Student: The target is YabP, a sporulation protein from the bacterial order Eubacteriales, and the binder is a nanobody. Both chains are numbered sequentially, so these are not standard antibody numbers.
Target sequence: MSDEFNKKKHTFFMANRETAEISGVTDVDSFNEEEITAVTDYGEMMIKGSGLQVEALDLETGVLKIGGNVAAVVYTERKVSKSKFGRLFS
Starting nanobody: QVQLVESGGGLVQAGGSLRLSCAASGSIFPNNPAGWYRQAPGKQRELVAAINPDGMTIYADSVKGRFTLSRDNAKNTVYLQMNSLKPEDTAVYYCNVRESDRYWGQGTQVTVSS

Predicted structure:
């Protein structure tokens, strides 16, 4: 309960599928010209495309700016809390 | 199992330079993303710089233009050249590699005095 109230706000803004500004970013997990993955309190945000580049990364404010050609944006849940113990109980 | 050993930290005056090194126990860096994180007292650990296998690098804005990440695959080592150091760069610096799991070094202290 308290962890939900302490989640860092996350926003996503994109212009023309060529530039994106993402807030609430705590880490960048993968990066190349086809994929950039930002870690947020609301999941891992996977940005897929071509010519992708990180234009700015301010982790004190949690802002990530990306340029290139964006084809898809997908959120996935963080995997760490779903270990083999989770499988044993389900 | 991957072992990472950081070195090169220390005490330096503002405006100075340090070069951090991270050596791995296996041939890990050619095929896996690697980088440096830092953690100051009372703050969250934050990414400083990272390099992927094809050589693309990213830098936190706070260090861009001052820090340079490089890789020597023959020595299985990554380096962080830190120039124009500032007191706010004071932190424990950790080497990281992302294989199937994330592997971390023990950390090396960097202290920048004014």
What does the site look like?

Tutor: It is mostly strand, and it has two characters. The target's D27 and D29 make one part acidic, while its V28, F31, V54 and L57 offer greasy surface. In the starting design, the binder's R98 and R102 (CDR3) form salt bridges with D27 and D29, and Y37 (framework) hydrogen-bonds to D27. A50, N52, M56 and I58, all in CDR2, pack on F31, and N52 also hydrogen-bonds to its backbone. Framework D61 pairs with L57. Structures and outcomes alike are computed: a model judges predicted interfaces, and nothing here is measured.

Student: Take the starting design as the reference. What happens with A50→T in CDR2 and R98→N in CDR3? One adds a little bulk and polarity beside F31; the other swaps a charged side chain for a neutral one.

Tutor: Predicted binding is much weaker, so the reference stays. A50 packs on the target's F31, and R98 has salt bridges to D27 and D29 plus hydrogen bonds to the backbone of V28 and D29. The variant has no reliable predicted pose, so its new contacts can't be read. Losing a positive charge opposite two aspartates probably hurts, but the pair doesn't separate the two mutations.

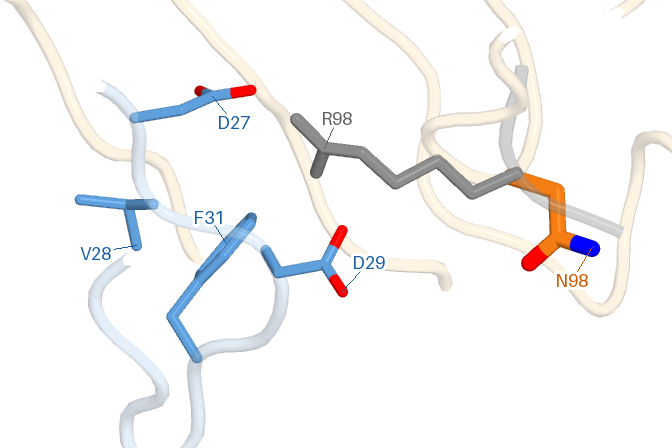
R98→N beside the target's D27, V28, D29 and F31, with the old side chain gray, the new one orange and the target's residues blue. Throughout, dashed lines are the polar contacts of just the one model drawn; a bond that most other predictions lack is treated as absent in the text.

Student: Now two CDR2 positions together: M56→F and I58→E. M56 packs on the target's F31 and N32, and I58 on V28, F31 and V54.

Tutor: The predicted effect is strongly negative, and neither mutation is kept. Again the model gives no trustworthy pose. A charged glutamate is a poor match for the greasy surroundings of I58, which may explain much of the loss. What M56→F does by itself stays unknown.

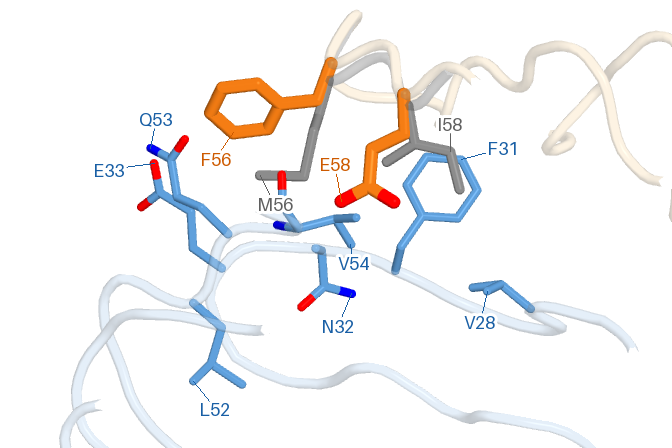
I58→E and M56→F near the target's V28, F31, N32, E33, L52, Q53 and V54.

Student: Next, P33→D in CDR1 with E99→L in CDR3. Neither original residue has a steady contact with the target.

Tutor: Predicted binding is stronger, and this design becomes the reference. The contacts explain little of it: D33 only grazes the target's D29, S30 and F31, L99 touches nothing steadily, and R98 even loses its packing on D29. Removing E99's negative charge near an acidic site may help, though D33 brings one back, so the credit can't be divided.

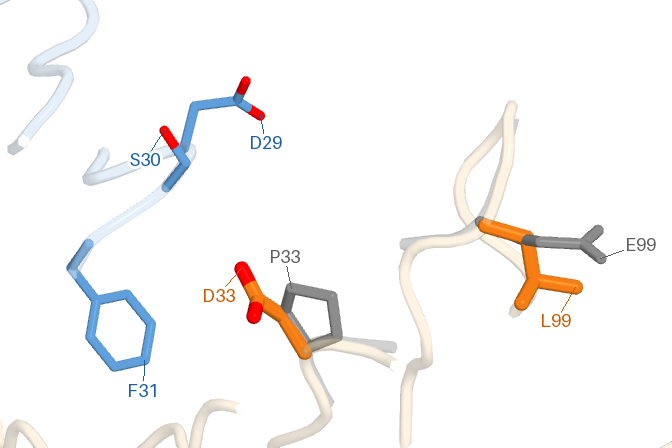
P33→D and E99→L, with the target's D29, S30 and F31.

Student: With D33 and L99 in place, what does D101→E do? It sits in CDR3, away from steady target contact, and the charge stays the same.

Tutor: The predicted effect is positive, and E101 joins the reference. It is a single mutation, so the gain belongs to it, but E101 doesn't contact the target steadily either. The contacts leave the reason open.

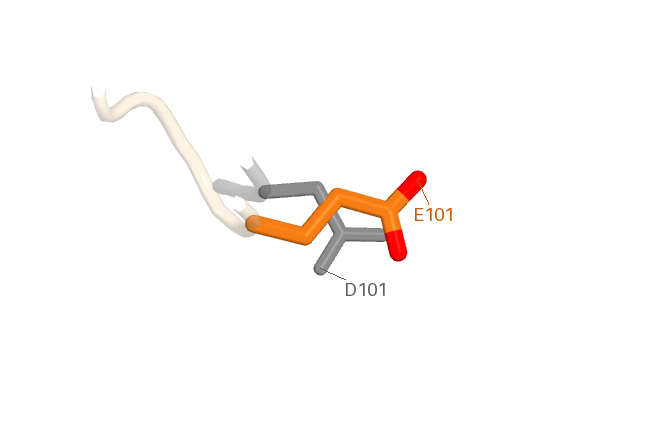
D101→E, where no target residue lies close enough to be drawn.

Student: Then T57→I in CDR2 and R98→K in CDR3. T57 has no steady contact; R98 packs on the target's D29 and holds a salt bridge with it.

Tutor: This design comes out ahead, with stronger predicted binding, and both mutations carry forward. K98 keeps the salt bridge with D29 and adds a hydrogen bond to that residue's backbone, while the packing goes. I57 still touches nothing steadily. Lysine preserves the positive charge that suits D29, but the pair doesn't show which mutation brings the gain.

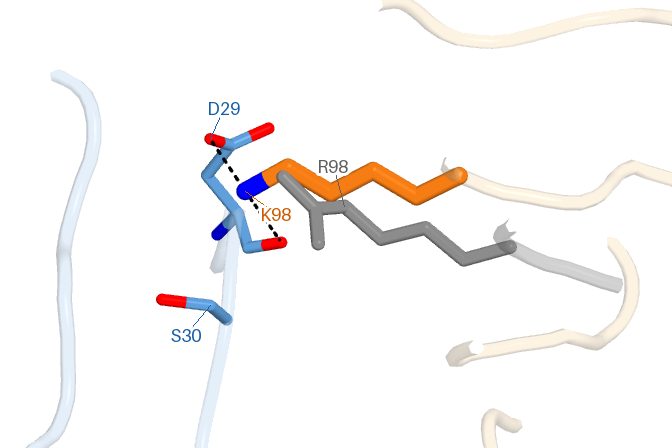
R98→K beside the target's D29 and S30.

Student: What if two positions return to their starting residues, D33→P and K98→R?

Tutor: Predicted binding drops sharply, and the reference keeps D33 and K98. P33 loses the light touch on the target's D29, S30 and F31. R98 packs on D29 but has neither the salt bridge nor the backbone hydrogen bond that K98 makes. R102 gains a salt bridge with D27 and loses its hydrogen bond to the D29 backbone. Weaker engagement of D29 is a likely factor, shared between two mutations.

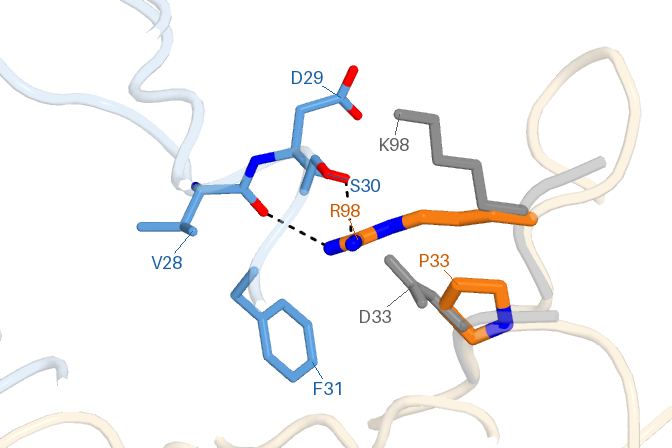
K98→R and D33→P near the target's V28, D29, S30 and F31.

Student: N52→G in CDR2 and Y103→K in CDR3 come next. N52 packs on the target's F31 and hydrogen-bonds to its backbone; Y103 has no steady contact.

Tutor: The model predicts a large loss, so neither is adopted. G52 only grazes F31, and the hydrogen bond disappears, as expected when glycine has no side chain to offer. K103 makes no steady contact, just like Y103. The lost N52 contacts are the visible damage, though Y103→K may contribute too.

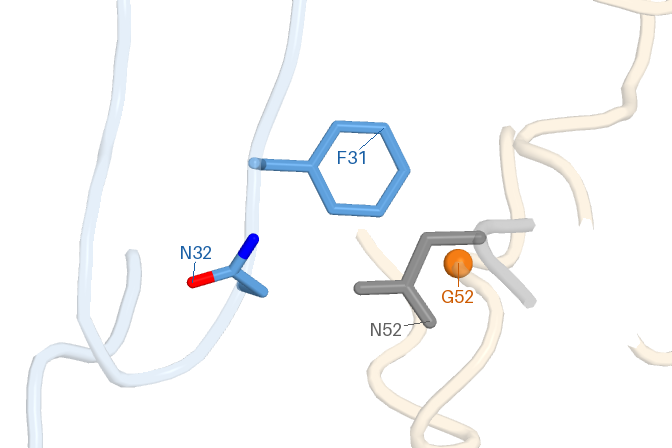
N52→G beside the target's F31 and N32.

Student: D33→R is a single mutation in CDR1. It puts a positive charge near an acidic patch, where D33 makes only light contact.

Tutor: Even so, predicted binding is far weaker, and D33 stays. R33 does gain contacts: hydrogen bonds to the backbone of the target's V28 and D29, and packing on F31. But K98 and R102 both lose their hydrogen bonds to the D29 backbone. A third basic side chain here probably competes with the two already in place, so new contacts don't guarantee a better interface.

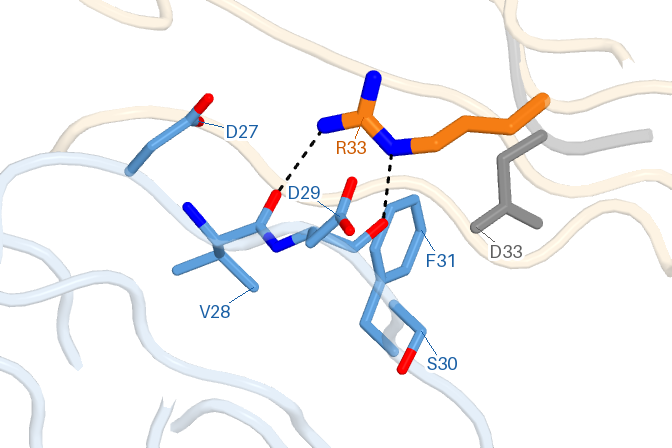
D33→R among the target's D27, V28, D29, S30 and F31.

Student: Back in CDR2, how do M56→L and Y59→V fare together? M56 now packs on the target's F31, N32 and Q53, and Y59 lightly touches L57.

Tutor: Worse than the reference, which is unchanged: predicted binding is weaker. L56 still packs on F31 and N32 but no longer on Q53, and V59 keeps the faint touch on L57. The shorter reach of leucine may account for part of the loss; Y59→V could account for the rest.

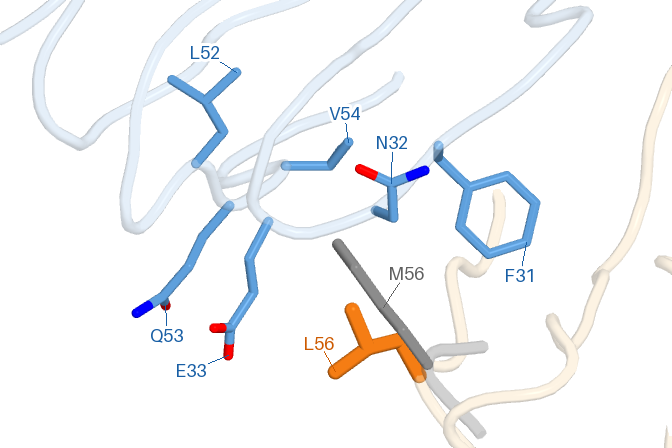
M56→L near the target's F31, N32, E33, L52, Q53 and V54.

Student: And the same M56→L paired with I51→S? I51, also in CDR2, only brushes the target's F31.

Tutor: The predicted effect is strongly negative, and both original residues remain. L56 again gives up Q53, while S51 brushes F31 much as I51 does. So the contacts show only a small change for a large loss. Swapping a greasy side chain for a small polar one may disturb the loop itself, but that is a guess.

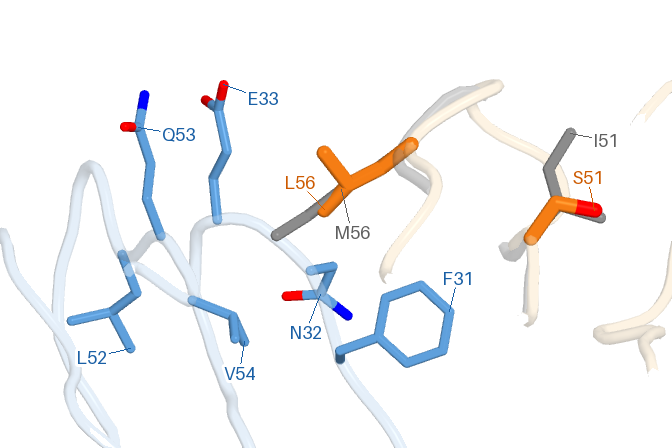
M56→L and I51→S near the target's F31, N32, E33, L52, Q53 and V54.

Student: What about two aromatics side by side, I51→Y and N52→F? F31 of the target is aromatic as well.

Tutor: Predicted binding falls a long way, and the reference holds. The pose is too uncertain to read any new contacts. Phenylalanine can't replace the hydrogen bond from N52's side chain to the F31 backbone, and two bulky rings may not fit. Which mutation does more harm is unresolved.

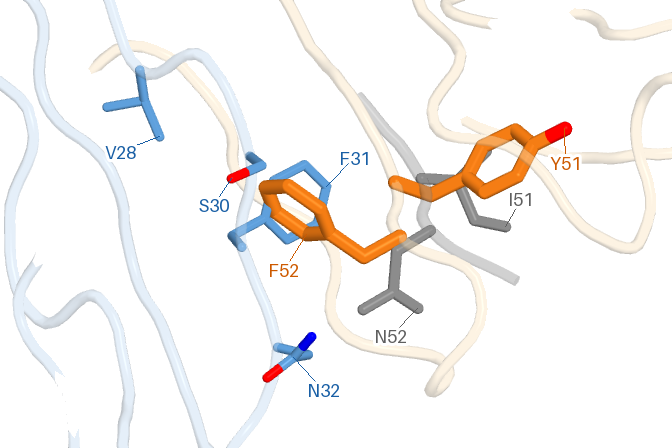
N52→F and I51→Y near the target's V28, S30, F31 and N32.

Student: Y59→F in CDR2 and Y103→S in CDR3 look milder. Y59 lightly touches the target's L57, and Y103 has no steady contact.

Tutor: Yet the model puts this design far behind, with much weaker predicted binding, and both tyrosines stay. The direct contacts of the two positions hardly change, but the whole pose shifts. K98 gains a salt bridge with D27, while K98 and R102 lose their hydrogen bonds to the D29 backbone. D61 stops packing on D58, and the binder's E46 comes near the target's E60, like charge facing like. The tyrosines may support the binder's own shape, though the pair can't say which matters.

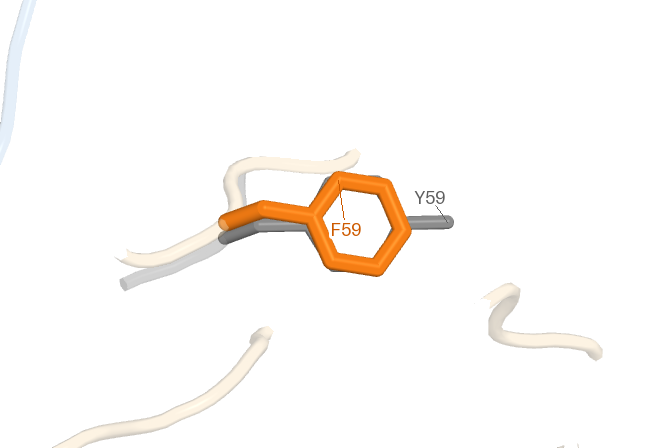
Y59→F, where no target residue lies close enough to be drawn.

Student: Now N52→D in CDR2 with K98→R in CDR3. One adds a negative charge; the other keeps a positive one.

Tutor: A large predicted loss, so N52 and K98 remain. There is no dependable pose to compare. An acidic side chain at 52 is probably unwelcome on a surface already rich in acids, but K98→R comes along with it, and the blame can't be assigned.

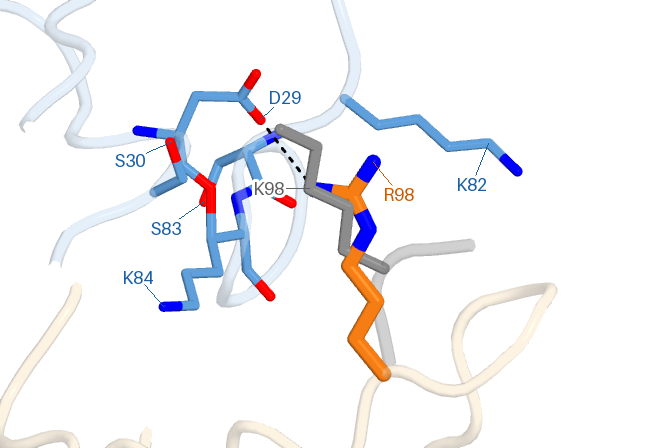
K98→R, drawn with the target's D29, S30, K82, S83 and K84.

Student: D33→Y is another single mutation in CDR1, this time to a large aromatic.

Tutor: Predicted binding is about the same, so the reference isn't replaced. Y33 packs on the target's S30 and F31 and hydrogen-bonds to the F31 backbone, clearly more contact than D33 has. That extra contact brings no predicted gain, and the contacts don't say what offsets it.

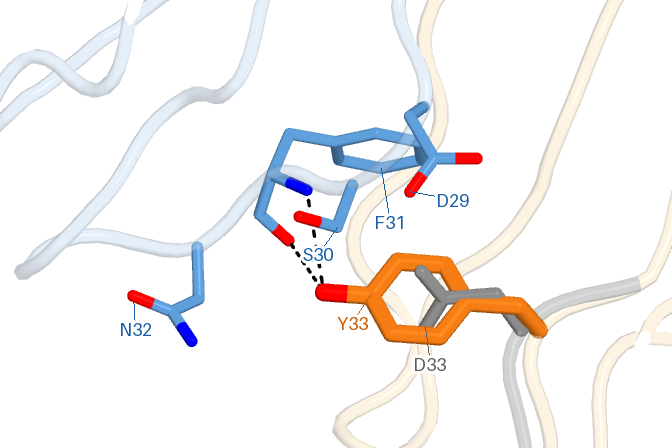
D33→Y beside the target's D29, S30, F31 and N32.

Student: How about I58→L in CDR2 with K98→R in CDR3? Both keep the general character of the side chain.

Tutor: Predicted binding is weaker, and neither is taken up. L58 packs on the target's V28, F31 and V54 as I58 does, and adds L57. R98 keeps both the salt bridge with D29 and the hydrogen bond to its backbone. On paper nothing is lost, so the contacts don't explain the result; a subtler difference in fit is possible.

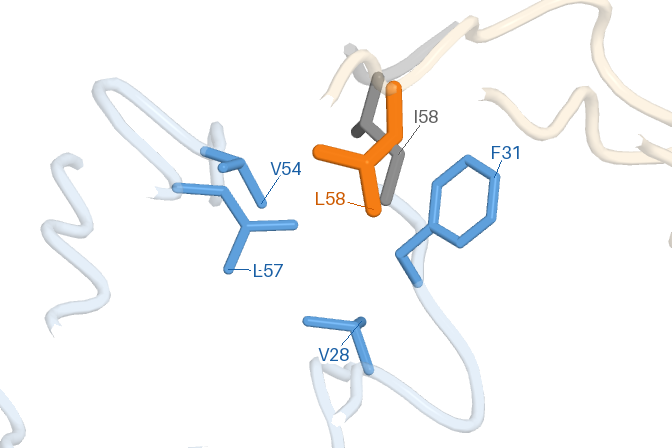
I58→L near the target's V28, F31, V54 and L57.

Student: E101→K reverses a charge in CDR3, at a position without steady target contact. What does that do?

Tutor: Next to nothing: the model sees no real difference, and E101 stays. K101 has no steady contact either, which fits a position where the charge matters little to the interface.

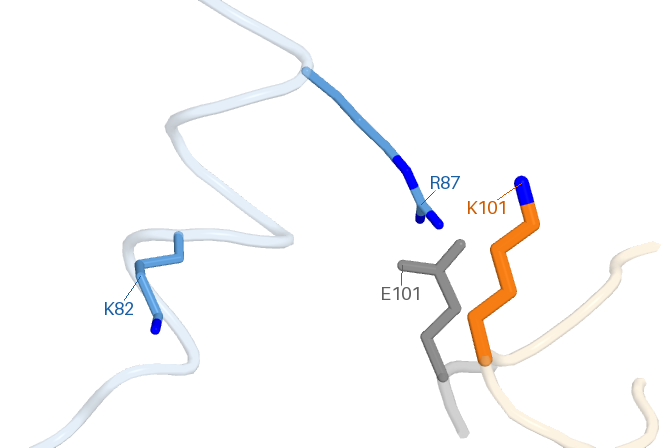
E101→K, drawn with the target's K82 and R87.

Student: So which design is best overall, and how does it compare with the start?

Tutor: The one carrying P33→D, T57→I, R98→K, E99→L and D101→E. Its predicted binding is far stronger than the starting design's, and its predicted interface is confident.
Final nanobody: QVQLVESGGGLVQAGGSLRLSCAASGSIFPNNDAGWYRQAPGKQRELVAAINPDGMIIYADSVKGRFTLSRDNAKNTVYLQMNSLKPEDTAVYYCNVKLSERYWGQGTQVTVSS

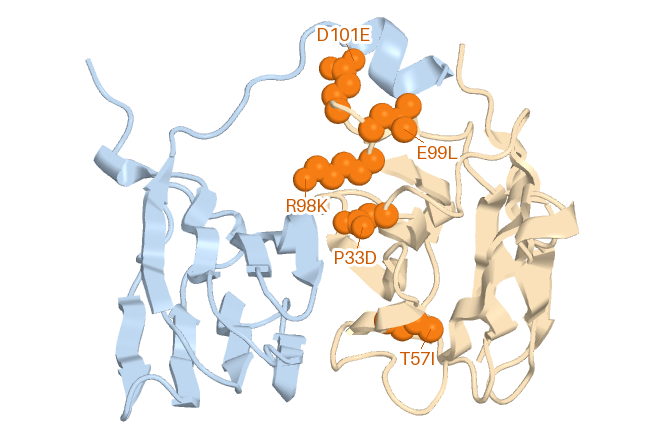
The whole final complex, with the target pale blue, the binder pale orange and the side chains that differ from the start shown as orange spheres.

Student: What does this target want from a binder, then?

Tutor: The predictions favor a basic side chain at 98 to meet the target's D29. Lysine appears in the best design, neutral asparagine sits in a much weaker one, and each return to arginine loses, though always alongside another mutation. R102 shares that job but is never varied.

CDR2 covers F31. Position 52 favors asparagine: glycine, phenylalanine and aspartate all appear in far weaker designs, never alone. Position 58 favors a greasy side chain, with isoleucine ahead of leucine and glutamate a likely mistake. M56 looks worth keeping, and so does small A50, on thinner evidence. Y37 and D61 make steady contacts but are untested.

At 33, aspartate and tyrosine are predicted to do equally well, while arginine is clearly disfavored. I51, Y59 and Y103 touch the target little or not at all, yet every design that changes them is predicted to be weaker, so caution is sensible. L99 and I57 arrive with gains whose source is unclear, and at 101 glutamate beats aspartate for no visible reason.

Above all, avoid acids against the greasy patch, avoid crowding the basic residues around D29, and don't take added contacts as proof of better binding.